Substitutions in a minibinder against a bacterial DUF1064 domain-containing protein

The target was a bacterial DUF1064 domain-containing protein.

Target sequence: MNGKIYDSKFEAQVAADLEVEKKLGQIKDYDTQYRIEGWVYDENGNKAFPYRHKVDFRIHNLDGSFTLREAKGVETDDYNWRRKILENVWLPAHPDYTYEVVFQKRNKRSFKTSRQ

Starting minibinder: ETGEERAKRAARELIEFLTGLSGFDVTMIRGEMPDPDDPSRMLDSILYEFRDPKTGRLRWILELYEKPPRPPNQ

The two are predicted to dock like this:
């Protein structure tokens, strides 16, 4: 392993692809465990609701922009909520960032090239 | 529509979802804040203030910050 911990086999495969892209000079680098965190506070300054989102990968593109990439097998209601905040609250304030979700297709490769 | 306008709309929708109340005036403030887990580090942040439009009273604050990976301790 490249010395990093991954939550799933699919996430590990996405990371392996990124290592190849880096070696081929298609990206400058990538990070793991990029986090966006915070709280909703009430009018008295008390913490009311937490927000925590760990994005699987932050890709450093050759032009200096960043791509946040999520390796996702299943969308839960909790994840969809966190994604709504990322896409609609965080990203509009960070125009050099883009966000993309990579969904797992089939777990095993087909020996045919037909669509499923 | 600007990115700021879209962010304010989404932030308002978030507060409406969490609280059941709507109609807040929203102000977006960019800044920095100390890392809650390491006060020696400053993090880029965005703060949204939600005010009652009739009274101007502050009712909610949404504070978000990025937390890039830390260098190893060695």
């Amino acid at each position: 392993m490249n010395g990093k911990i991954y939550d799933s086999k699919f996430e590990a495969q996405v990371a392996a692809d990124l290592e190849v892209e880096k070696k081929l000079g298609q990206i400058k680098d990538y990070d793991t465990q990029y986090r966006i965190e915070g709280w909703v506070y009430d009018e008295n300054g008390n913490k009311a609701f937490p927000y925590r989102h760990k994005v699987d990968f932050r890709i450093h593109n050759l032009d200096g922009s960043f791509t946040l990439r999520e390796a996702k097998g299943v969308e839960t209601d909790d994840y969809n909520w966190r994604r709504k905040i990322l896409e609609n609250v965080w990203l509009p304030a960070h125009p050099d960032y883009t966000y993309e979700v990579v969904f797992q297709k089939r777990n095993k490769r087909s020996f045919k090239t037909s669509r499923q | 529509e600007t990115g700021e306008e879209r962010a304010k709309r989404a932030a308002r929708e978030l507060i409406e979802f969490l609280t059941g109340l709507s109609g807040f005036d929203v102000t977006m403030i960019r800044g920095e804040m100390p890392d809650p887990d390491d006060p020696s580090r400053m993090l880029d942040s965005i703060l949204y203030e939600f005010r009652d439009p009739k009274t101007g009273r502050l009712r909610w604050i949404l504070e978000l910050y990025e937390k890039p990976p830390r260098p190893p301790n060695q």

None of these binders was made or assayed, and all structures and effects on binding are computed predictions.

The first design carried Arg6Leu in the binder's first helix, where arginine had rested against target Pro92. Predicted affinity was essentially unchanged, and the starting binder remained the parent sequence. Leucine only grazed target Asn88, suggesting that the arginine contact contributed little.

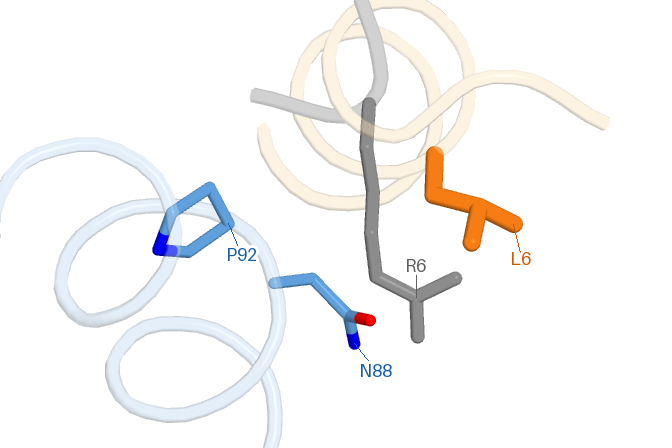
Arg6Leu near target Asn88 and Pro92, with the old side chain in gray, the new one in orange and target residues in blue. Dashes in these pictures mark polar contacts in a single prediction; only those that persist from model to model count as bonds in the text.

Pro36Asp replaced a binder loop proline that had no persistent contact with the target. The design was predicted to bind better and became the parent sequence. Aspartate made no lasting contact in this model either, so the interface did not explain the gain.

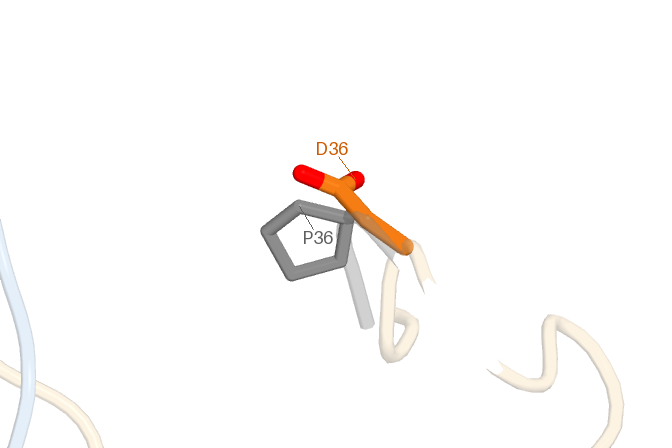
Pro36Asp, with no target residue near enough to be drawn.

In the binder's third strand, Glu63Pro replaced a residue whose backbone hydrogen-bonded to that of target Trp39 and which also touched and hydrogen-bonded to target Tyr41. Predicted affinity fell sharply. Proline still touched Tyr41 but lost both bonds. Lacking an amide hydrogen, it probably disrupted the pairing of binder and target strands.

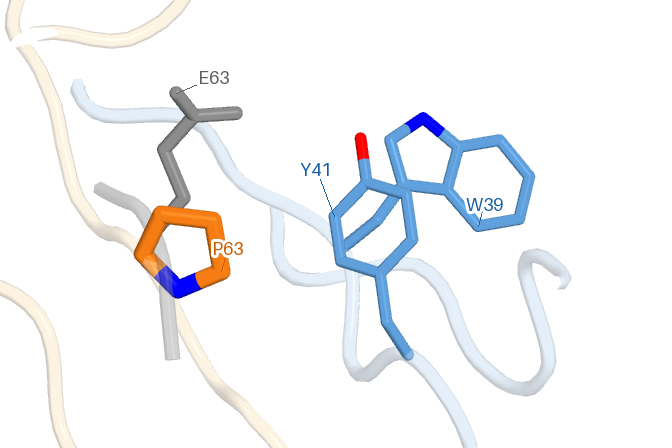
Glu63Pro beside target Trp39 and Tyr41.

Arg30Tyr altered the binder's first strand, where arginine lay against target Ala93 and hydrogen-bonded to its backbone. This substitution was predicted to impair binding. Tyrosine found no stable contact, perhaps because its rigid ring could not follow the flexible arginine to a backbone carbonyl near the end of the target helix.

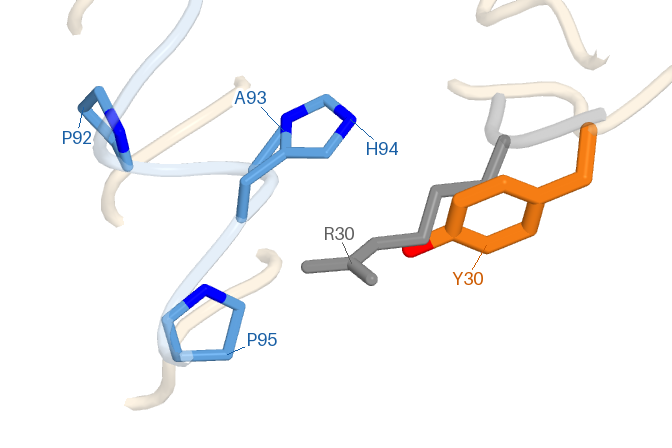
Arg30Tyr with target Pro92, Ala93, His94 and Pro95.

Glu66Phe replaced a third-strand glutamate that hydrogen-bonded to target Tyr34 and sat against both Tyr34 and Trp90. The design was predicted to bind much more weakly. Phenylalanine touched target Tyr34, Ile36, Trp90 and Tyr97, but the hydrogen bond was gone. Despite its aromatic lining, this site appeared to need a polar partner, with target Arg58 also nearby.

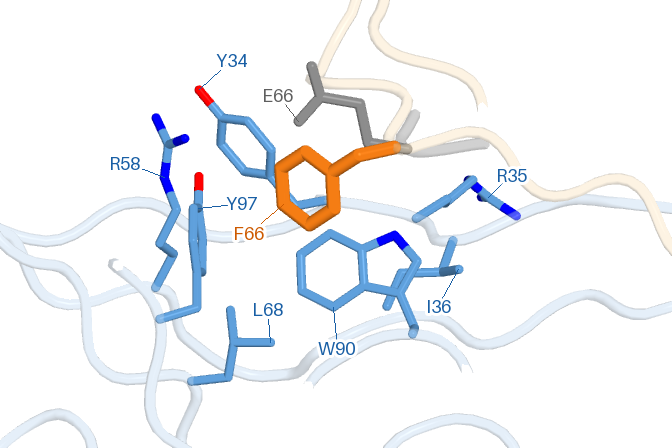
Glu66Phe among target Tyr34, Ile36, Arg58, Trp90 and Tyr97.

Glu63Lys reversed the charge of the binder residue that paired with target Trp39 and contacted target Tyr41. Predicted binding stayed about level, and the parent sequence was retained. Lysine lost the Tyr41 interactions but kept the backbone bond to Trp39. Together with the proline result, this implied that the backbone mattered more here than the side chain.

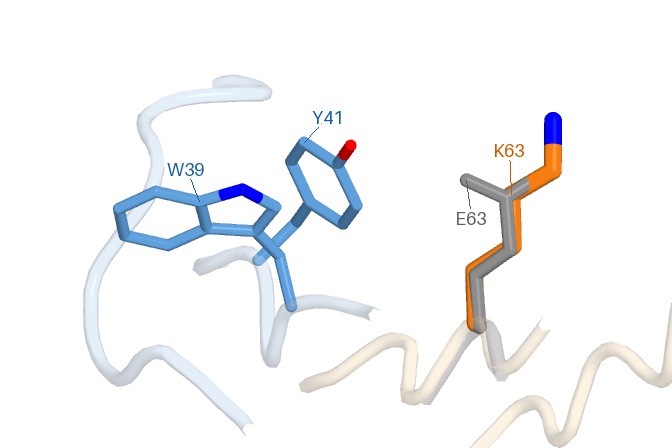
Glu63Lys beside target Trp39 and Tyr41.

In the binder's second strand, Ile46Leu changed the branching of a side chain that touched target Trp90, Ala93 and His94. Predicted affinity rose, and the substitution was carried forward. Leucine met Ala93 and His94, while binder Glu66 gained a hydrogen bond to target Tyr97. A small adjustment in packing may have helped, although contacts were also lost elsewhere.

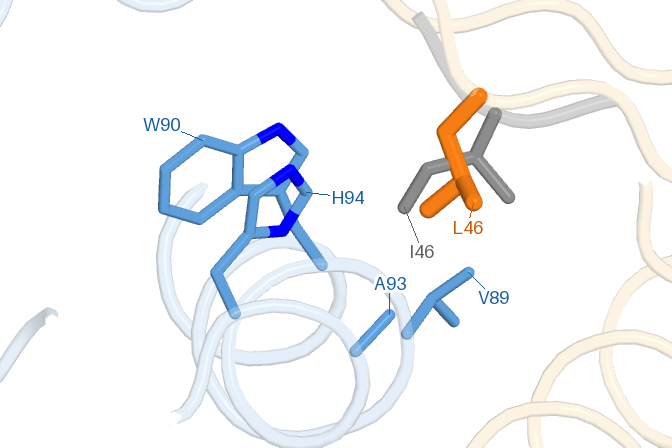
Ile46Leu with target Val89, Trp90, Ala93 and His94.

Asp37Glu and Tyr65Pro were introduced together. Binder Asp37, in a loop, only brushed target Arg35, whereas binder Tyr65 paired its backbone with target Glu37 and lay over Glu37 and Gly38. The design underperformed the parent sequence by a wide margin in silico. The new glutamate had no persistent contact, and proline lost the backbone bond. Broken strand pairing was the likelier cause, though neither substitution was tried alone.

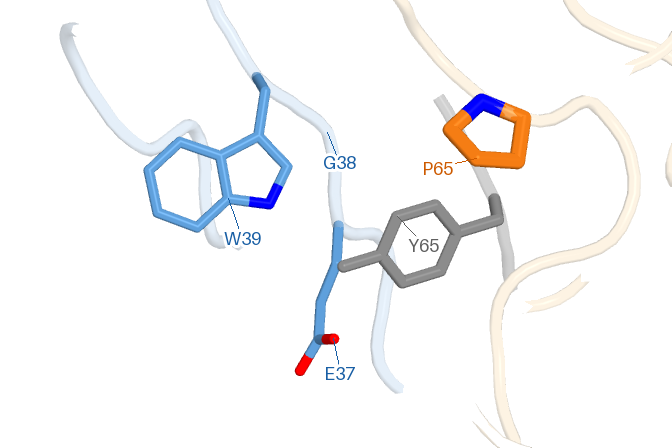
Tyr65Pro beside target Glu37, Gly38 and Trp39.

Glu66Arg and Lys67Leu changed the end of the third strand and the adjoining loop. Binder Glu66 hydrogen-bonded to target Tyr34 and Tyr97, touched Trp90 and formed a salt bridge with Arg58. Binder Lys67 paired its backbone with target Arg35 and formed a salt bridge with target Glu37. The combination was predicted to bind far worse. No reliable placement of the binder emerged, so new contacts could not be assigned. Removing both salt bridges and bringing a positive charge near Arg58 offered a plausible explanation.

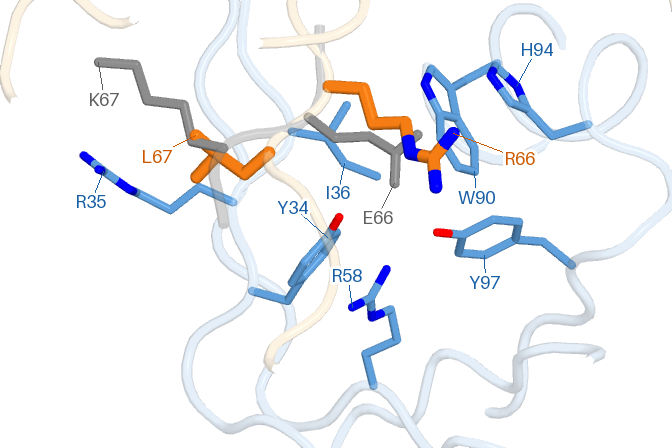
Glu66Arg and Lys67Leu, overlaid on the earlier design's pose, near target Tyr34, Arg35, Arg58, Trp90 and Tyr97.

Leu14Phe enlarged a binder helix residue that nestled against target Trp81 and Ile85. No appreciable change in affinity was predicted, and leucine was kept. Phenylalanine preserved these contacts and reached target Tyr51, but binder Ala7 and Ala10 lost contacts with the target helix. The patch seemed to accept a larger hydrophobic group without rewarding it.

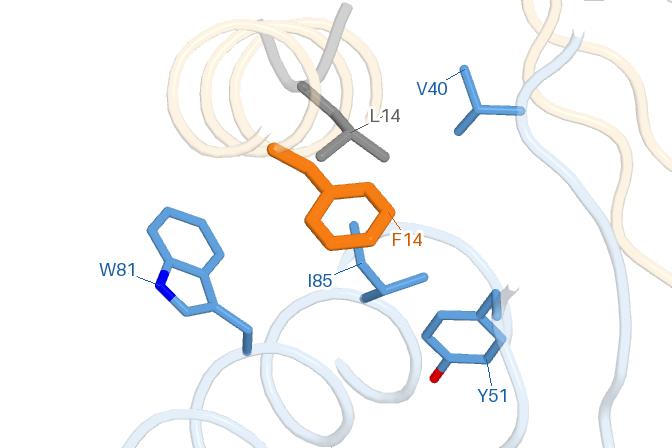
Leu14Phe among target Val40, Tyr51, Trp81 and Ile85.

In the same binder helix, Ala7Trp replaced a small residue lying against target Pro92. The design was predicted to bind more weakly. Tryptophan instead met target Pro50, and binder Ala10, Ile15 and Met28 lost contacts. The bulky ring probably did not fit the original site and shifted the binder's position.

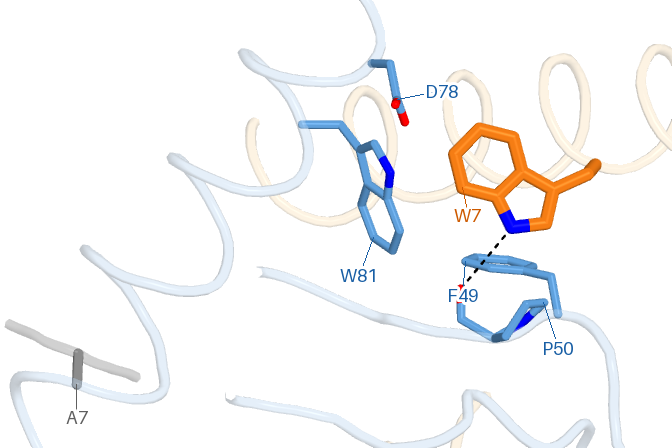
Ala7Trp, with the old binder overlaid on the new pose, near target Phe49, Pro50, Asp78 and Trp81.

The next design combined Ile61Gln and Glu63Asp in the third strand. Binder Ile61 lay against target Tyr41 and paired with its backbone, while binder Glu63 paired with target Trp39. The design outperformed the parent sequence in silico and replaced it. Both new residues made the same contacts as their predecessors, leaving the gain unexplained and not attributable to either one.

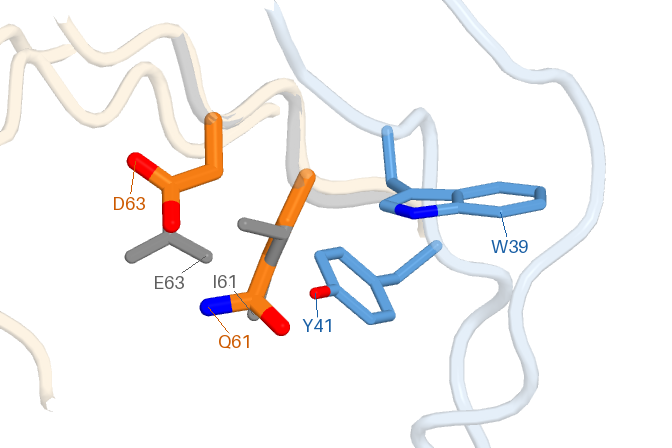
Ile61Gln and Glu63Asp beside target Trp39 and Tyr41.

Phe17Arg was paired with Arg30Glu. Binder Phe17, in the helix, rested on target Trp81, and binder Arg30 hydrogen-bonded to the backbone of target Ala93. Predicted affinity fell. Arg17 still touched Trp81, but Glu30, which could not donate a hydrogen bond to a carbonyl, lost contact with the target. Either substitution could have contributed.

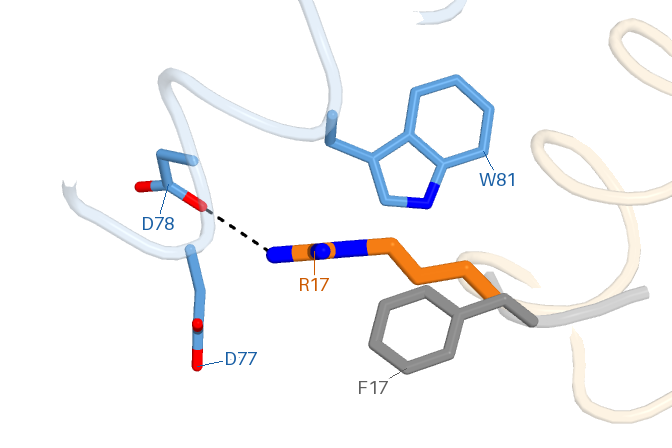
Phe17Arg, with the old binder overlaid on the new pose, near target Asp77, Asp78 and Trp81.

Phe17Arg was then examined alone, again replacing the ring that lay on target Trp81. It was predicted to impair binding severely. Arginine maintained contact with Trp81 but came close to the positively charged target Lys84. Poorer hydrophobic packing and charge repulsion were likely causes. The contacts did not establish why the loss was milder alongside Arg30Glu.

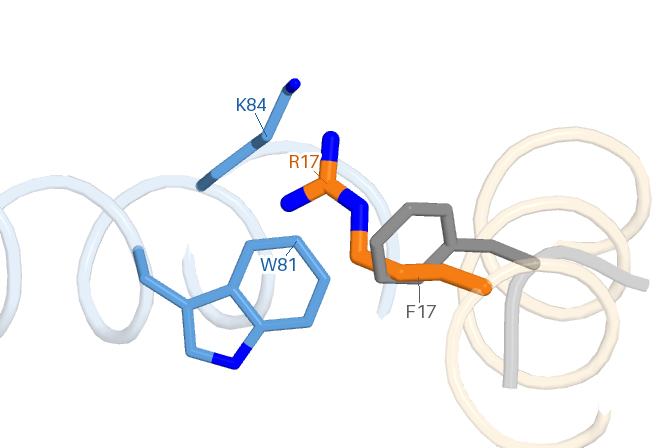
Phe17Arg beside target Trp81 and Lys84.

Arg59Leu altered a third-strand residue that formed both a backbone hydrogen bond and a salt bridge with target Glu43. The design was predicted to bind about as well as the parent sequence and was not adopted. Leucine retained only the backbone bond, suggesting that this salt bridge was dispensable.

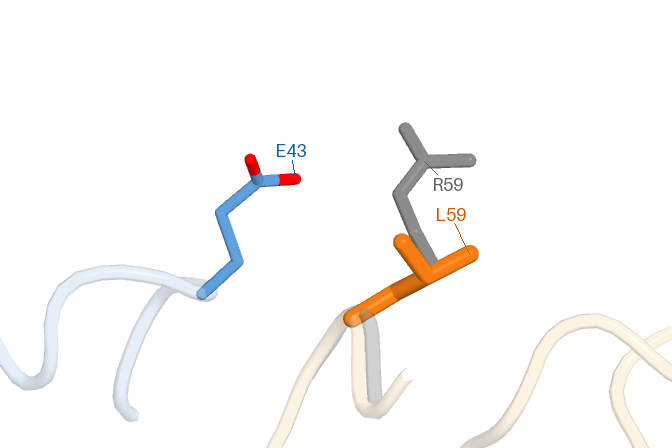
Arg59Leu beside target Glu43.

Arg6Tyr and Leu18Asp were combined in the binder helix. Arg6 only skimmed target Asn88 and Pro92, while Leu18 sat against target Phe49. A large drop in affinity was predicted. Tyrosine lay against Asn88 and Pro92 and hydrogen-bonded to Asn88, but aspartate hardly reached Phe49, and binder Leu14 and Phe17 lost contact with target Trp81. A charge in this hydrophobic cluster was the more probable cause, although its effect was not isolated.

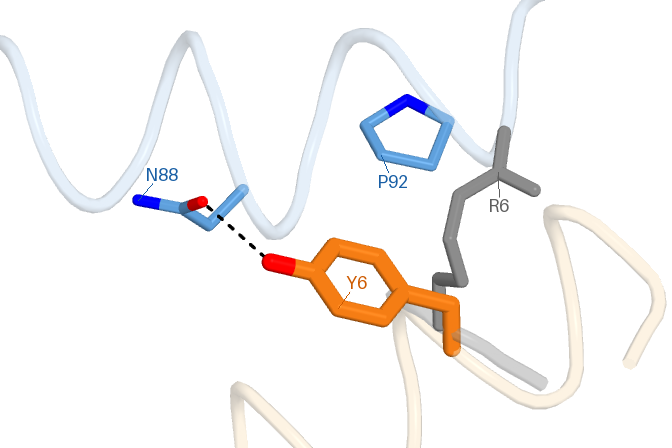
Arg6Tyr beside target Asn88 and Pro92.

Gln61Tyr replaced the binder glutamine that lay against target Tyr41 and paired with its backbone. The design was predicted to bind worse. Tyrosine kept both interactions and also touched target Gly45, while binder Glu66 lost its salt bridge with target Arg58. That distant loss may have mattered, but the local contacts gave no clear explanation.

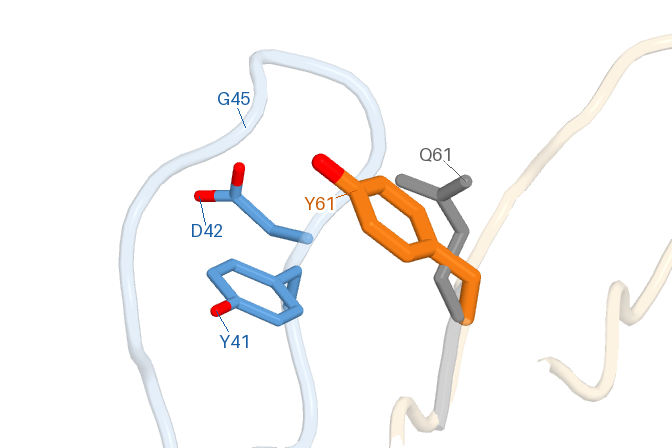
Gln61Tyr with target Tyr41, Asp42 and Gly45.

Leu46Ile restored the original binder residue where leucine now touched target Trp90, Ala93 and His94. Predicted affinity barely moved, and leucine was retained. Isoleucine kept only the His94 contact. The earlier advantage of leucine therefore appeared to be marginal or dependent on the surrounding sequence.

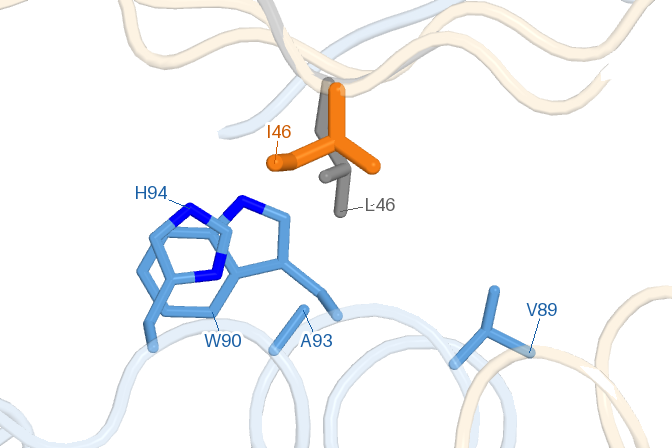
Leu46Ile with target Val89, Trp90, Ala93 and His94.

The best design carried Pro36Asp, Ile46Leu, Ile61Gln and Glu63Asp and was predicted to bind far more tightly than the starting binder. Its interface was modelled with confidence and included a salt bridge between binder Asp36 and target Lys47, not seen when that substitution was introduced.

Final sequence: ETGEERAKRAARELIEFLTGLSGFDVTMIRGEMPDDDDPSRMLDSLLYEFRDPKTGRLRWQLDLYEKPPRPPNQ

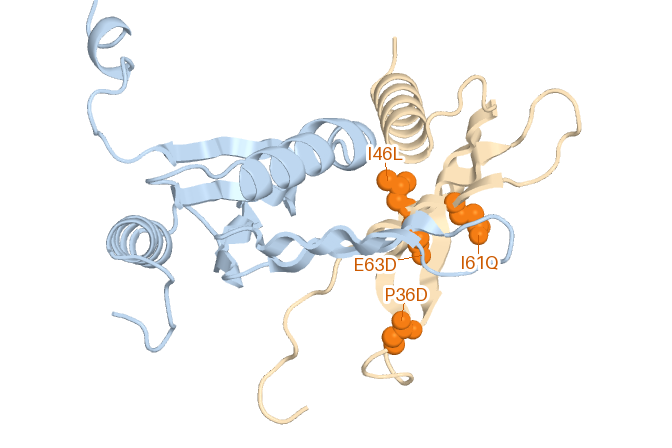
The final complex, with the target in pale blue, the binder in pale orange and side chains that differ from the start as orange spheres.

Overall, the predictions favored an unbroken strand in which binder positions 59, 61, 63, 65 and 67 paired their backbones with target Glu43, Tyr41, Trp39, Glu37 and Arg35. Side chains at 59 and 63 could vary, and glutamine was preferred to tyrosine at 61. The most demanding polar site appeared to be binder Glu66, facing target Tyr34, Tyr97 and Arg58. Binder Arg30 suited the backbone of target Ala93, and aspartate was favored over proline at binder position 36.

The predictions also favored hydrophobic residues at binder positions 14, 17 and 18 against target Trp81, Ile85 and Phe49, a small residue at 7, and leucine or isoleucine at 46 near target His94. They argued against proline in the paired strand, charges at 17 or 18, bulk at 7, and replacing the polar interactions at 30 or 66 with an aromatic ring.